A proline in a surface loop, with hydrophobic side chains and an aspartate nearby, is the landmark of the site we study on a putative peptidase from Shewanella. All structures and outcomes here are computed predictions, untested by experiment.

Target sequence: MNVALLSHTDTANASKALRYFINGLSNDLKSLPVVYIASEPDAQRQFFNPIADCYRQLGFNTVQYVELEQDFDAQATLKVLRAAGLVHLSGGDTFRFLYWLKQRGLDKQLYHLAENGLPIVGVSAGAMILTPDISSAILCGDTNSIGLANTSALNIVPFQFVPHVKNPQEPTAQIMDFVAHTQQDLLLCSDDDAVVLHSGLLMTESSLIPKNIHYFGQPNLVQQA

Starting minibinder, 80 residues: MDIVLTDEGREVLKNIREEAEEDNDEAAVEIIDKLLDGKLSVSEAYKAAKKAKKQGKGRWIVILIIFLKVYMYEQEKKSS

Folding the sequences together gives this model.
Amino acid sequence: MNVALLSHTDTANASKALRYFINGLSNDLKSLPVVYIASEPDAQRQFFNPIADCYRQLGFNTVQYVELEQDFDAQATLKVLRAAGLVHLSGGDTFRFLYWLKQRGLDKQLYHLAENGLPIVGVSAGAMILTPDISSAILCGDTNSIGLANTSALNIVPFQFVPHVKNPQEPTAQIMDFVAHTQQDLLLCSDDDAVVLHSGLLMTESSLIPKNIHYFGQPNLVQQA
Amino acid sequence: MDIVLTDEGREVLKNIREEAEEDNDEAAVEIIDKLLDGKLSVSEAYKAAKKAKKQGKGRWIVILIIFLKVYMYEQEKKSS
């Protein structure tokens, strides 16, 4: 699968990782729209517009906004997704984002599209959506205010993701307590880093080496492999 | 479940090895060499890398762990 997990878009290493991820894609995909899925309503396009400009500079002609909550049209949204060259999952409230993705059945649609090779970029909340479970979002200060009962997410990558970690090599006591009670592997990522998968393989060229990450592996998964 | 290294997977491992060697990450280089030579399975290399990480080995051990975890996950999906 072609996946980019970002903590932030504007840092030196994150913007470089996004550029290299996009440049590794087929040029035919750049003639197709980027589909931007908003985590919550963005009436003035305050968050959409800078991201749309970013993708235009990277060689995409069209960036389409998708809203999950207000005036949702399921058939129109499916048409837009089927025509997509790339999907961008925004930052924001992670529990709210997953709730509405599930309410609209787009969690399953995105999984099938990714399985068929559609590139997906997830930023912050959007990156956590791509993981097995978003319960790690509490480590970013997110609160399950919407009351999402099932925090299982898209499971496109085999580890949970924690964005916005200042010092991944020096995890907090709260992080270590979470690690002790989780059944999932956990990747900590600073804003000045990203994890990029191209055709299911980690991109590891020196310009893309994650420097500001940390990883906790679950012992029981080694026995299952 | 025997996970086979594809030619593409081997190329990524060779790239990781080159960078790890330049950074003097001897533990990562040793595990990669055993994996490429067939002396370790993918699963055994993953376990060895996790053990090396617990012992405070270099950052290329972390990169290797992530690569192997994703690789095993993708191969399991193909075999199910």

The proline is P158. Every residue numbered above 80 belongs to the target, and lower numbers belong to the binder unless we say otherwise.

At the start, the binder's fourth helix lies across the site. I66 rests against L187, L202 and Y215, while K69, V70 and Y73 gather around P158, and K69 forms a salt bridge with D185. Helices 1 and 3 supply further contacts. Each round edits the best design so far, which we call the working design.

## Round 1: positions 1, 46, 72 and 74

The binder bearing M1->E, Y46->K, M72->R and E74->F is predicted to stick to the target less well than the starting design. F74 adds contacts with L197 and the target's M1, and K77 gains a hydrogen bond to Y111. However, K46 loses the tyrosine's hydrogen bond to D185, and Y73 loses one to N155. These losses may outweigh the gains, though we cannot separate the four edits. None is kept.

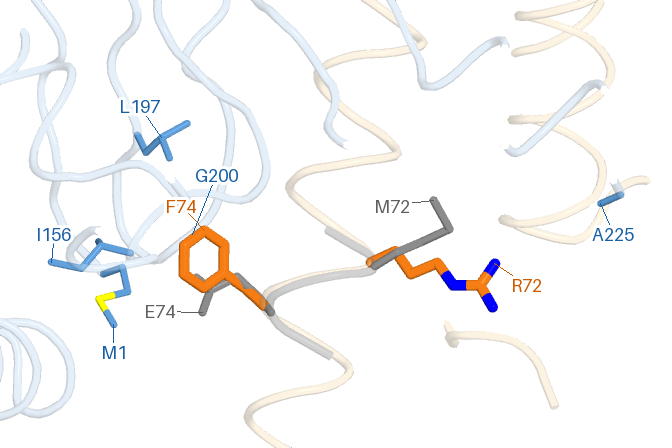
E74->F and M72->R with target M1, L197 and G200; old side chains are gray, new ones orange and target residues blue. The close-ups each come from a single predicted structure, whose polar contacts are dashed; the text goes by what most predictions agree on, which may be fewer bonds.

## Round 2: positions 15, 46, 69 and 76

The variant with N15->T, Y46->K, K69->Y and E76->H behaves in prediction as a severely compromised binder, and it docks differently. Y69 still touches P158 and hydrogen-bonds to D185, but a neutral ring cannot replace lysine's salt bridge. The bond from Y46 to D185 also disappears, so poorer pairing with this aspartate is a plausible cause. We keep the starting design.

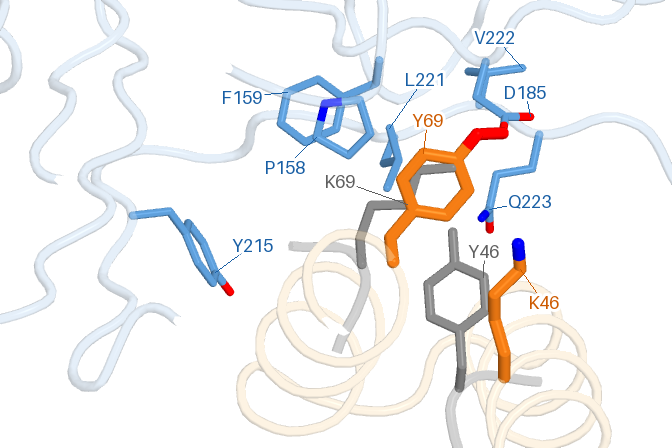
K69->Y and Y46->K with target P158, F159, D185 and Q223.

## Round 3: positions 16, 50, 60 and 66

As a result of I16->V, K50->T, W60->M and I66->Y, predicted affinity is essentially neither gained nor lost. The larger Y66 retains isoleucine's partners and also reaches F159 and V195. The other three positions now only graze the target, and T50 lacks lysine's hydrogen bond to the Q218 backbone. There seems to be room for a ring at 66, with gains and losses perhaps cancelling. The edits are not carried forward.

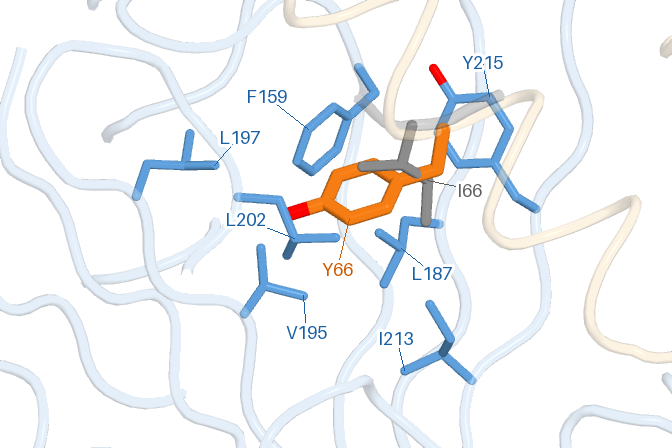
I66->Y with target F159, L187, V195, L202 and Y215.

## Round 4: positions 50, 67, 70 and 73

Put simply, K50->M, F67->M, V70->L and Y73->I are predicted to make this binder stick far less tightly. M67 leaves L202, M50 loses the bond to Q218, and I73 keeps P158 but gives up N155 and V157. L70 retains valine's partners, while the binder as a whole shifts. Removing two aromatic rings from the contact helix probably leaves it less well seated. The working design stands.

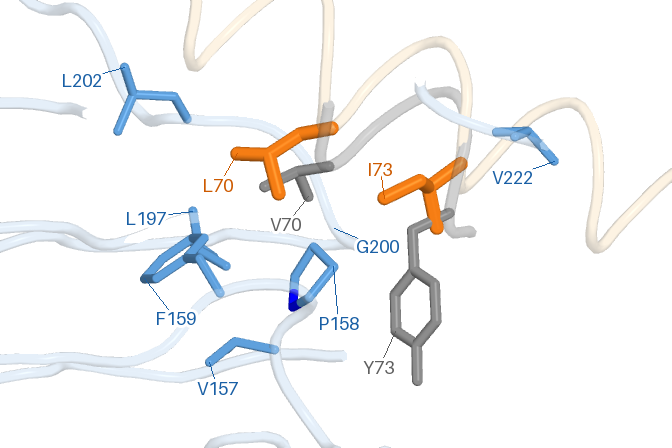
V70->L and Y73->I with target V157, P158 and L197.

## Round 5: positions 16, 59 and 66

The binder bearing I16->S, R59->L and I66->R is expected to stick far worse than the working design. It cannot be placed reliably on the target, so we reason from the old contacts alone. I66 sits among L187, L202 and Y215, where an arginine would probably shed water without finding a countercharge. The contacts of I16 with T204 and R59 with K211 may suffer too. We discard the edits.

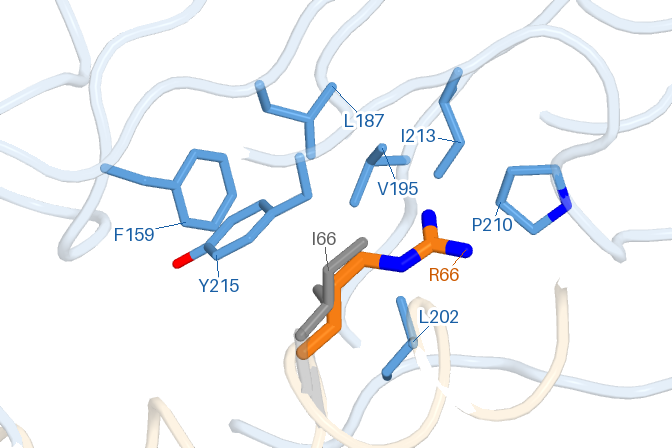
I66->R, superimposed on the earlier design's placement, with target L187, L202 and Y215.

## Round 6: positions 73, 74 and 76

The variant with Y73->I, E74->Q and E76->D is modelled as a much weaker binder. Q74 touches G200 just as glutamate does, and D76 only brushes Q223. The clearest change is at 73, where isoleucine again holds P158 but loses N155 and V157. A short, branched side chain seems unable to cover this loop as a broad ring does. Nothing is carried forward.

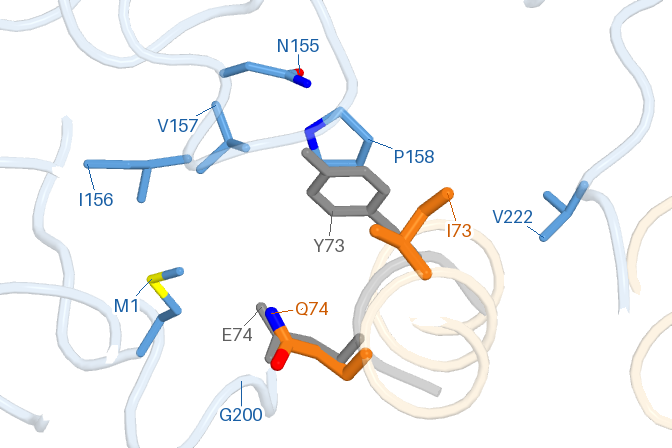
Y73->I and E74->Q with target N155, V157, P158 and G200.

## Round 7: positions 19, 46, 63 and 69

As a result of E19->D, Y46->Q, I63->K and K69->E, much predicted affinity is lost, and no dependable bound arrangement emerges. The working design suggests two explanations. Lysine at 63 puts a charge where isoleucine lies against P210, and glutamate at 69 would repel D185 where lysine attracts it. Neither is isolated here, and we keep the starting design.

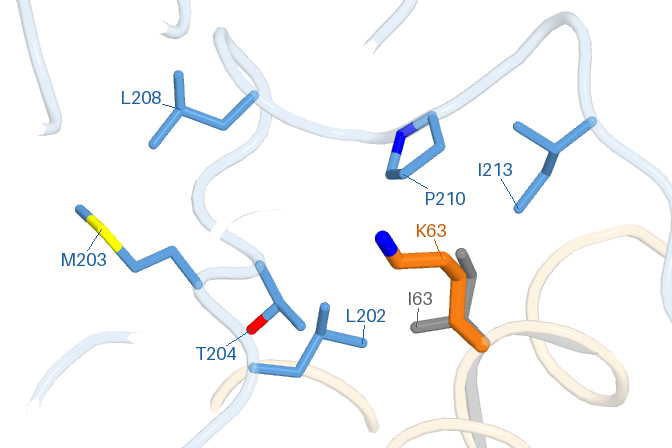
I63->K, superimposed on the earlier design's placement, with target L208, P210 and I213.

## Round 8: positions 62, 73 and 74

Put simply, V62->L, Y73->F and E74->Y make this binder stick more tightly in prediction. L62 settles against H214 and Y215, where valine makes only glancing contact. F73 gives up its hydrogen bonds but lies along the loop from N155 to P158, suggesting that the ring matters more than the hydroxyl.

Y74 reaches beyond G200 to L197 and the target's M1, and hydrogen-bonds to the I156 backbone, a bond that F74 lacks in round 1. K77 also bonds to Y111. The three edits share the credit and form the new working design.

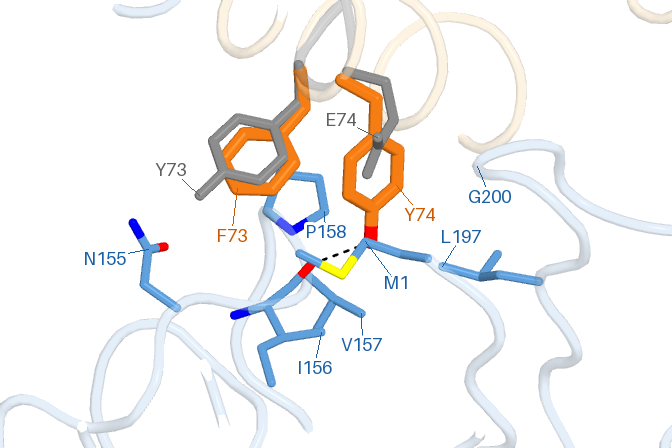
Y73->F and E74->Y with target M1, N155, I156, P158 and L197.

## Round 9: positions 34, 47, 70 and 76

The binder bearing K34->Q, K47->E, V70->I and E76->R is predicted to stick about as well as the working design. I70 adds F159 and L202 to valine's contacts with P158 and L197, while the other new side chains make no lasting contact. Notice that extra packing need not bring a predicted gain. The round 8 design stays.

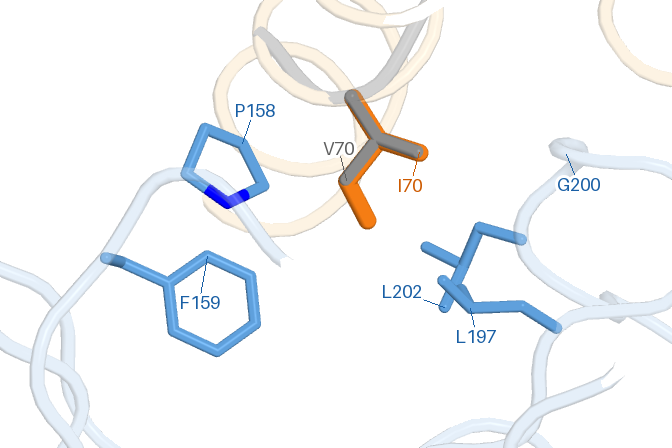
V70->I with target P158, F159, L197 and L202.

## Round 10: positions 69, 70 and 76

The variant with K69->N, V70->L and E76->G behaves in prediction as a compromised binder. N69 hydrogen-bonds to D185 and Y215, but the salt bridge is gone, which again suggests that D185 prefers a positive partner. L70 adds contact with F159, and glycine at 76 may destabilize the helix, so the cause remains uncertain. We set these edits aside.

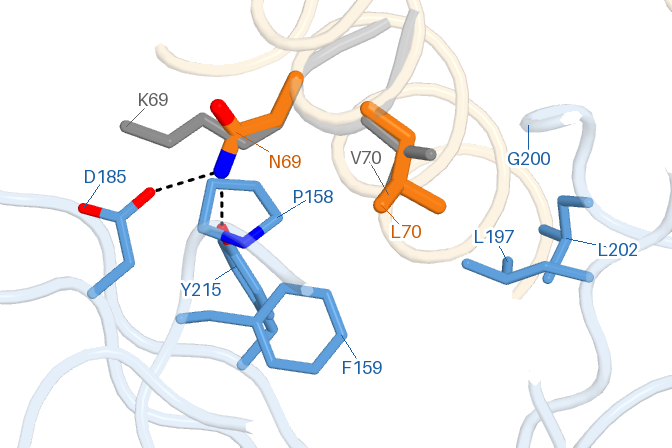
K69->N and V70->L with target P158, F159, D185 and Y215.

## Round 11: positions 59, 70, 73 and 76

As a result of R59->Q, V70->L, F73->N and E76->S, computed affinity falls. Q59 stays against K211 and L70 again reaches F159, but N73 touches only P158 of the stretch that phenylalanine covers. The binder shifts, and K77 loses its bond to Y111. The missing ring is a likely contributor, as in rounds 4 and 6. The working design is unchanged.

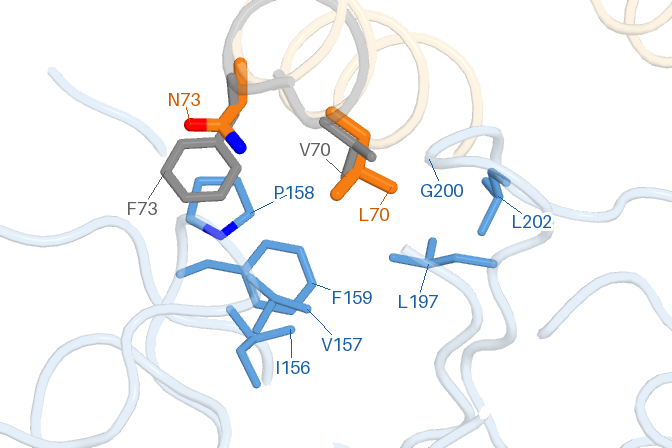
V70->L and F73->N with target I156, V157, P158 and F159.

## Round 12: positions 59, 62 and 74

Put simply, R59->A, L62->S and Y74->I are expected to make this binder stick less tightly. A59 leaves K211, and S62 loses H214 while bonding to the Y215 backbone. I74 keeps only the target's M1, losing L197, G200 and the bond to I156. New polar links, K53 to H214 and K77 to E115, apparently cannot repay the lost packing. We keep none of these edits.

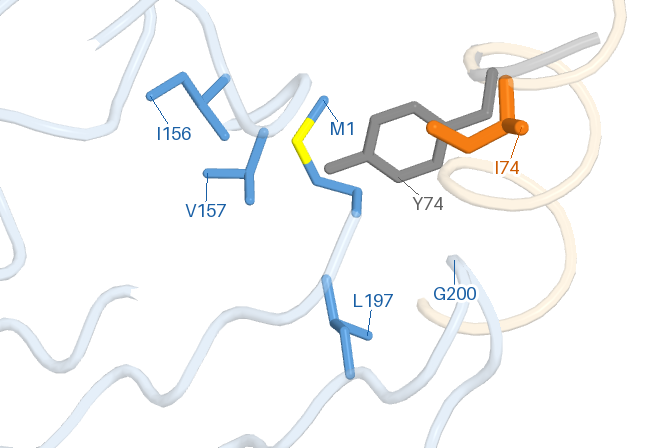
Y74->I with target M1, I156, L197 and G200.

## Round 13: positions 3, 19 and 76

The binder bearing I3->V, E19->Q and E76->K is modelled as sticking about as well as the working design. Q19 still touches S206 but loses the hydrogen bond to it and the contact with I209. Neither V3 nor K76 engages the target. As in round 9, reversing the charge at the peripheral position 76 seems tolerated. The working design stays.

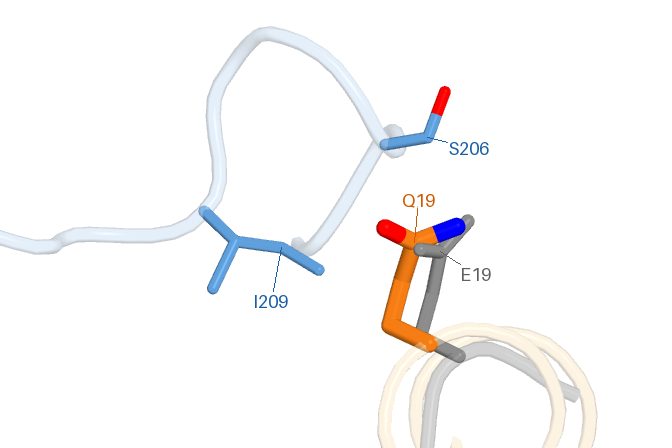
E19->Q with target S206 and I209.

## Round 14: positions 63, 73 and 74

The variant with I63->A, F73->R and Y74->F is predicted to be a far poorer binder, and it sits differently on the target. A63 trades P210 for I213, and F74 lands on S206 and I209, away from tyrosine's partners. R73 hydrogen-bonds along the backbone from N155 to V157, but these bonds seem a poor exchange for the earlier hydrophobic fit. We discard the edits.

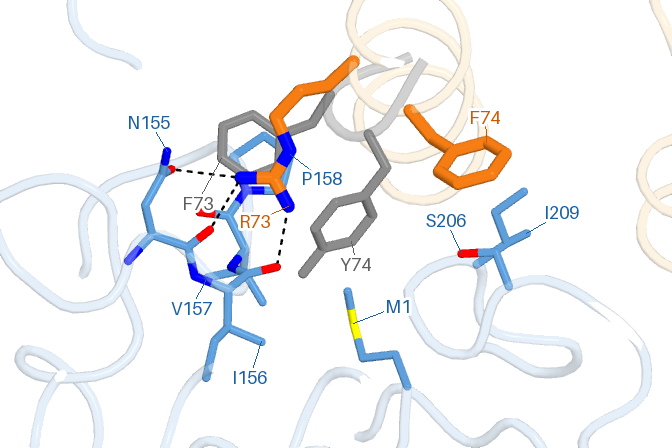
F73->R and Y74->F with target N155, I156, V157, S206 and I209.

## Round 15: positions 1, 9, 47 and 62

As a result of M1->Y, G9->L, K47->M and L62->F, predicted affinity drops sharply. F62 retains H214 and Y215 and adds I213, the other new side chains stay off the target, and V12 loses L201. These contacts do not explain so large a drop, although extra bulk at 9 or 62 might strain the binder's own packing. The edits are dropped.

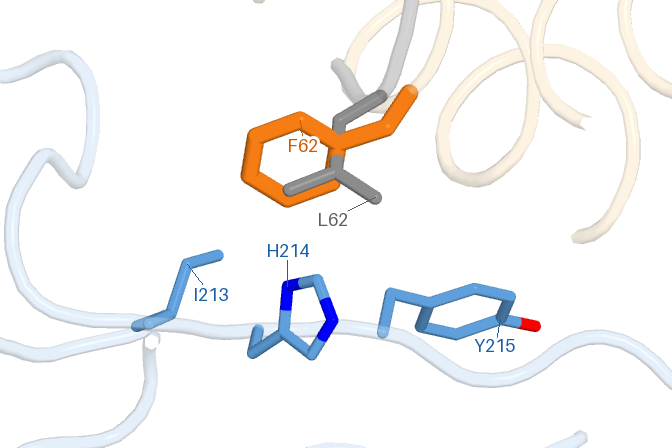
L62->F with target I213, H214 and Y215.

## Round 16: positions 1, 8, 67 and 71

Put simply, M1->K, E8->F, F67->I and Y71->M loosen the binder's predicted hold. In the working design, F67 and Y71 both lean on L201, and F67 also meets L202. The variant docks another way, with I67 on P210 and I213, M71 on I209, and F8 on I209 and K211. The original rings may help fix the helix in place, or F8 may favor a competing arrangement. We keep the working design.

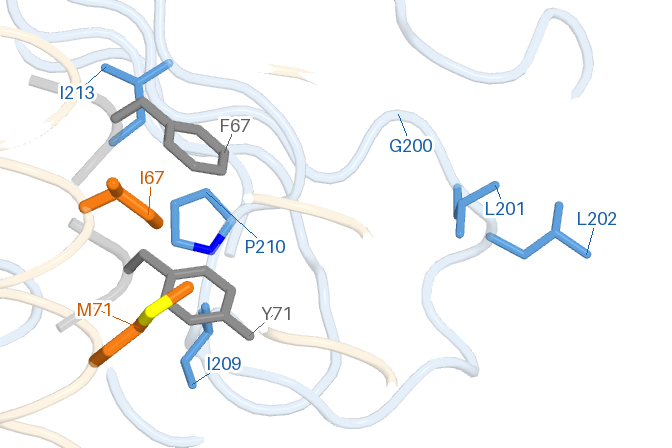
F67->I and Y71->M with target L201, L202, I209, P210 and I213.

## Round 17: positions 63, 69, 73 and 74

The binder bearing I63->A, K69->R, F73->S and Y74->F is predicted to stick far worse than the working design. R69 preserves the salt bridge to D185, so the other edits are likelier causes. A63 loses P210, S73 holds only P158, and F74 loses L197 and has no hydroxyl for the I156 backbone. The binder shifts, and L62 parts from H214. Nothing is kept.

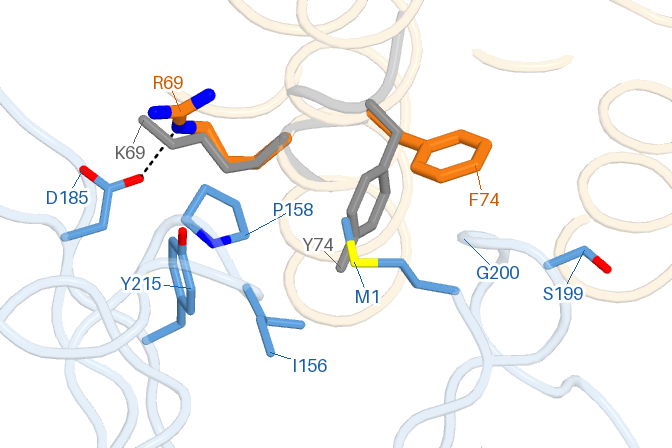
Y74->F and K69->R with target M1, I156, P158, D185 and G200.

## Round 18: positions 9, 15, 19 and 59

The variant with G9->A, N15->K, E19->Q and R59->E behaves in prediction as an improved binder. Where N15 only grazes T204, K15 forms a salt bridge with E205. E59 rests on P210 and replaces a positive side chain that lay against the positive K211. Q19 leaves the target, and A9 brushes L201 much as glycine does. Nearby, V12 moves onto M203, W60 onto P210 and I63 onto L208. Better charge matching is a reasonable explanation, though no edit is isolated. All four are carried forward.

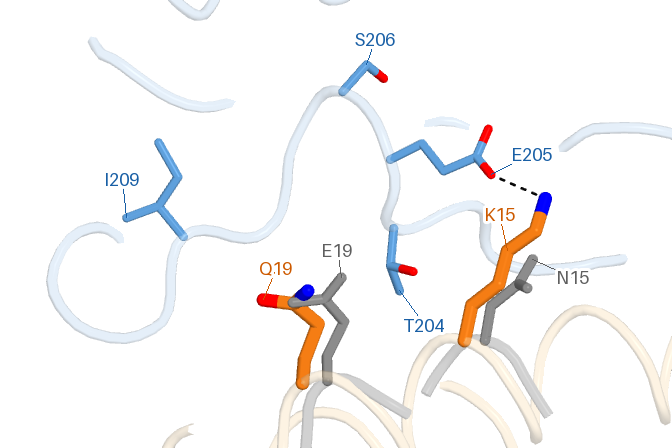
E19->Q and N15->K with target T204, E205, S206 and I209.

## What this target asks of a binder

The best design overall combines the edits of rounds 8 and 18. It is predicted to bind better than the start, and its interface is modelled with confidence.

Final sequence: MDIVLTDEAREVLKKIREQAEEDNDEAAVEIIDKLLDGKLSVSEAYKAAKKAKKQGKGEWILILIIFLKVYMFYQEKKSS

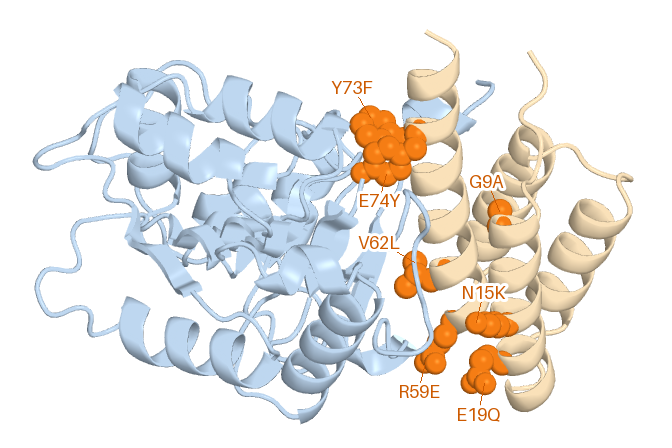
The final complex, with the target pale blue, the binder pale orange and side chains that differ from the start as orange spheres.

The predictions favor a largely hydrophobic face on helix 4: leucine at 62 against H214 and Y215, isoleucine at 63 against L208 and I213, isoleucine or perhaps tyrosine at 66, and valine or isoleucine at 70. They favor rings at 67 and 71 over L201, phenylalanine at 73 along the P158 loop, and tyrosine at 74, which both packs and bonds to the I156 backbone.

Around this face they favor matched charges: a positive side chain at 69 for D185, probably lysine at 15 for E205, and possibly glutamate at 59. Position 76 appears to accept either charge.

Because edits always come in groups, each preference is an inference. With that caution, the predictions argue against charges at 63 or 66, a neutral or acidic residue at 69, and giving up the rings at 67, 71, 73 or 74, even for new hydrogen bonds.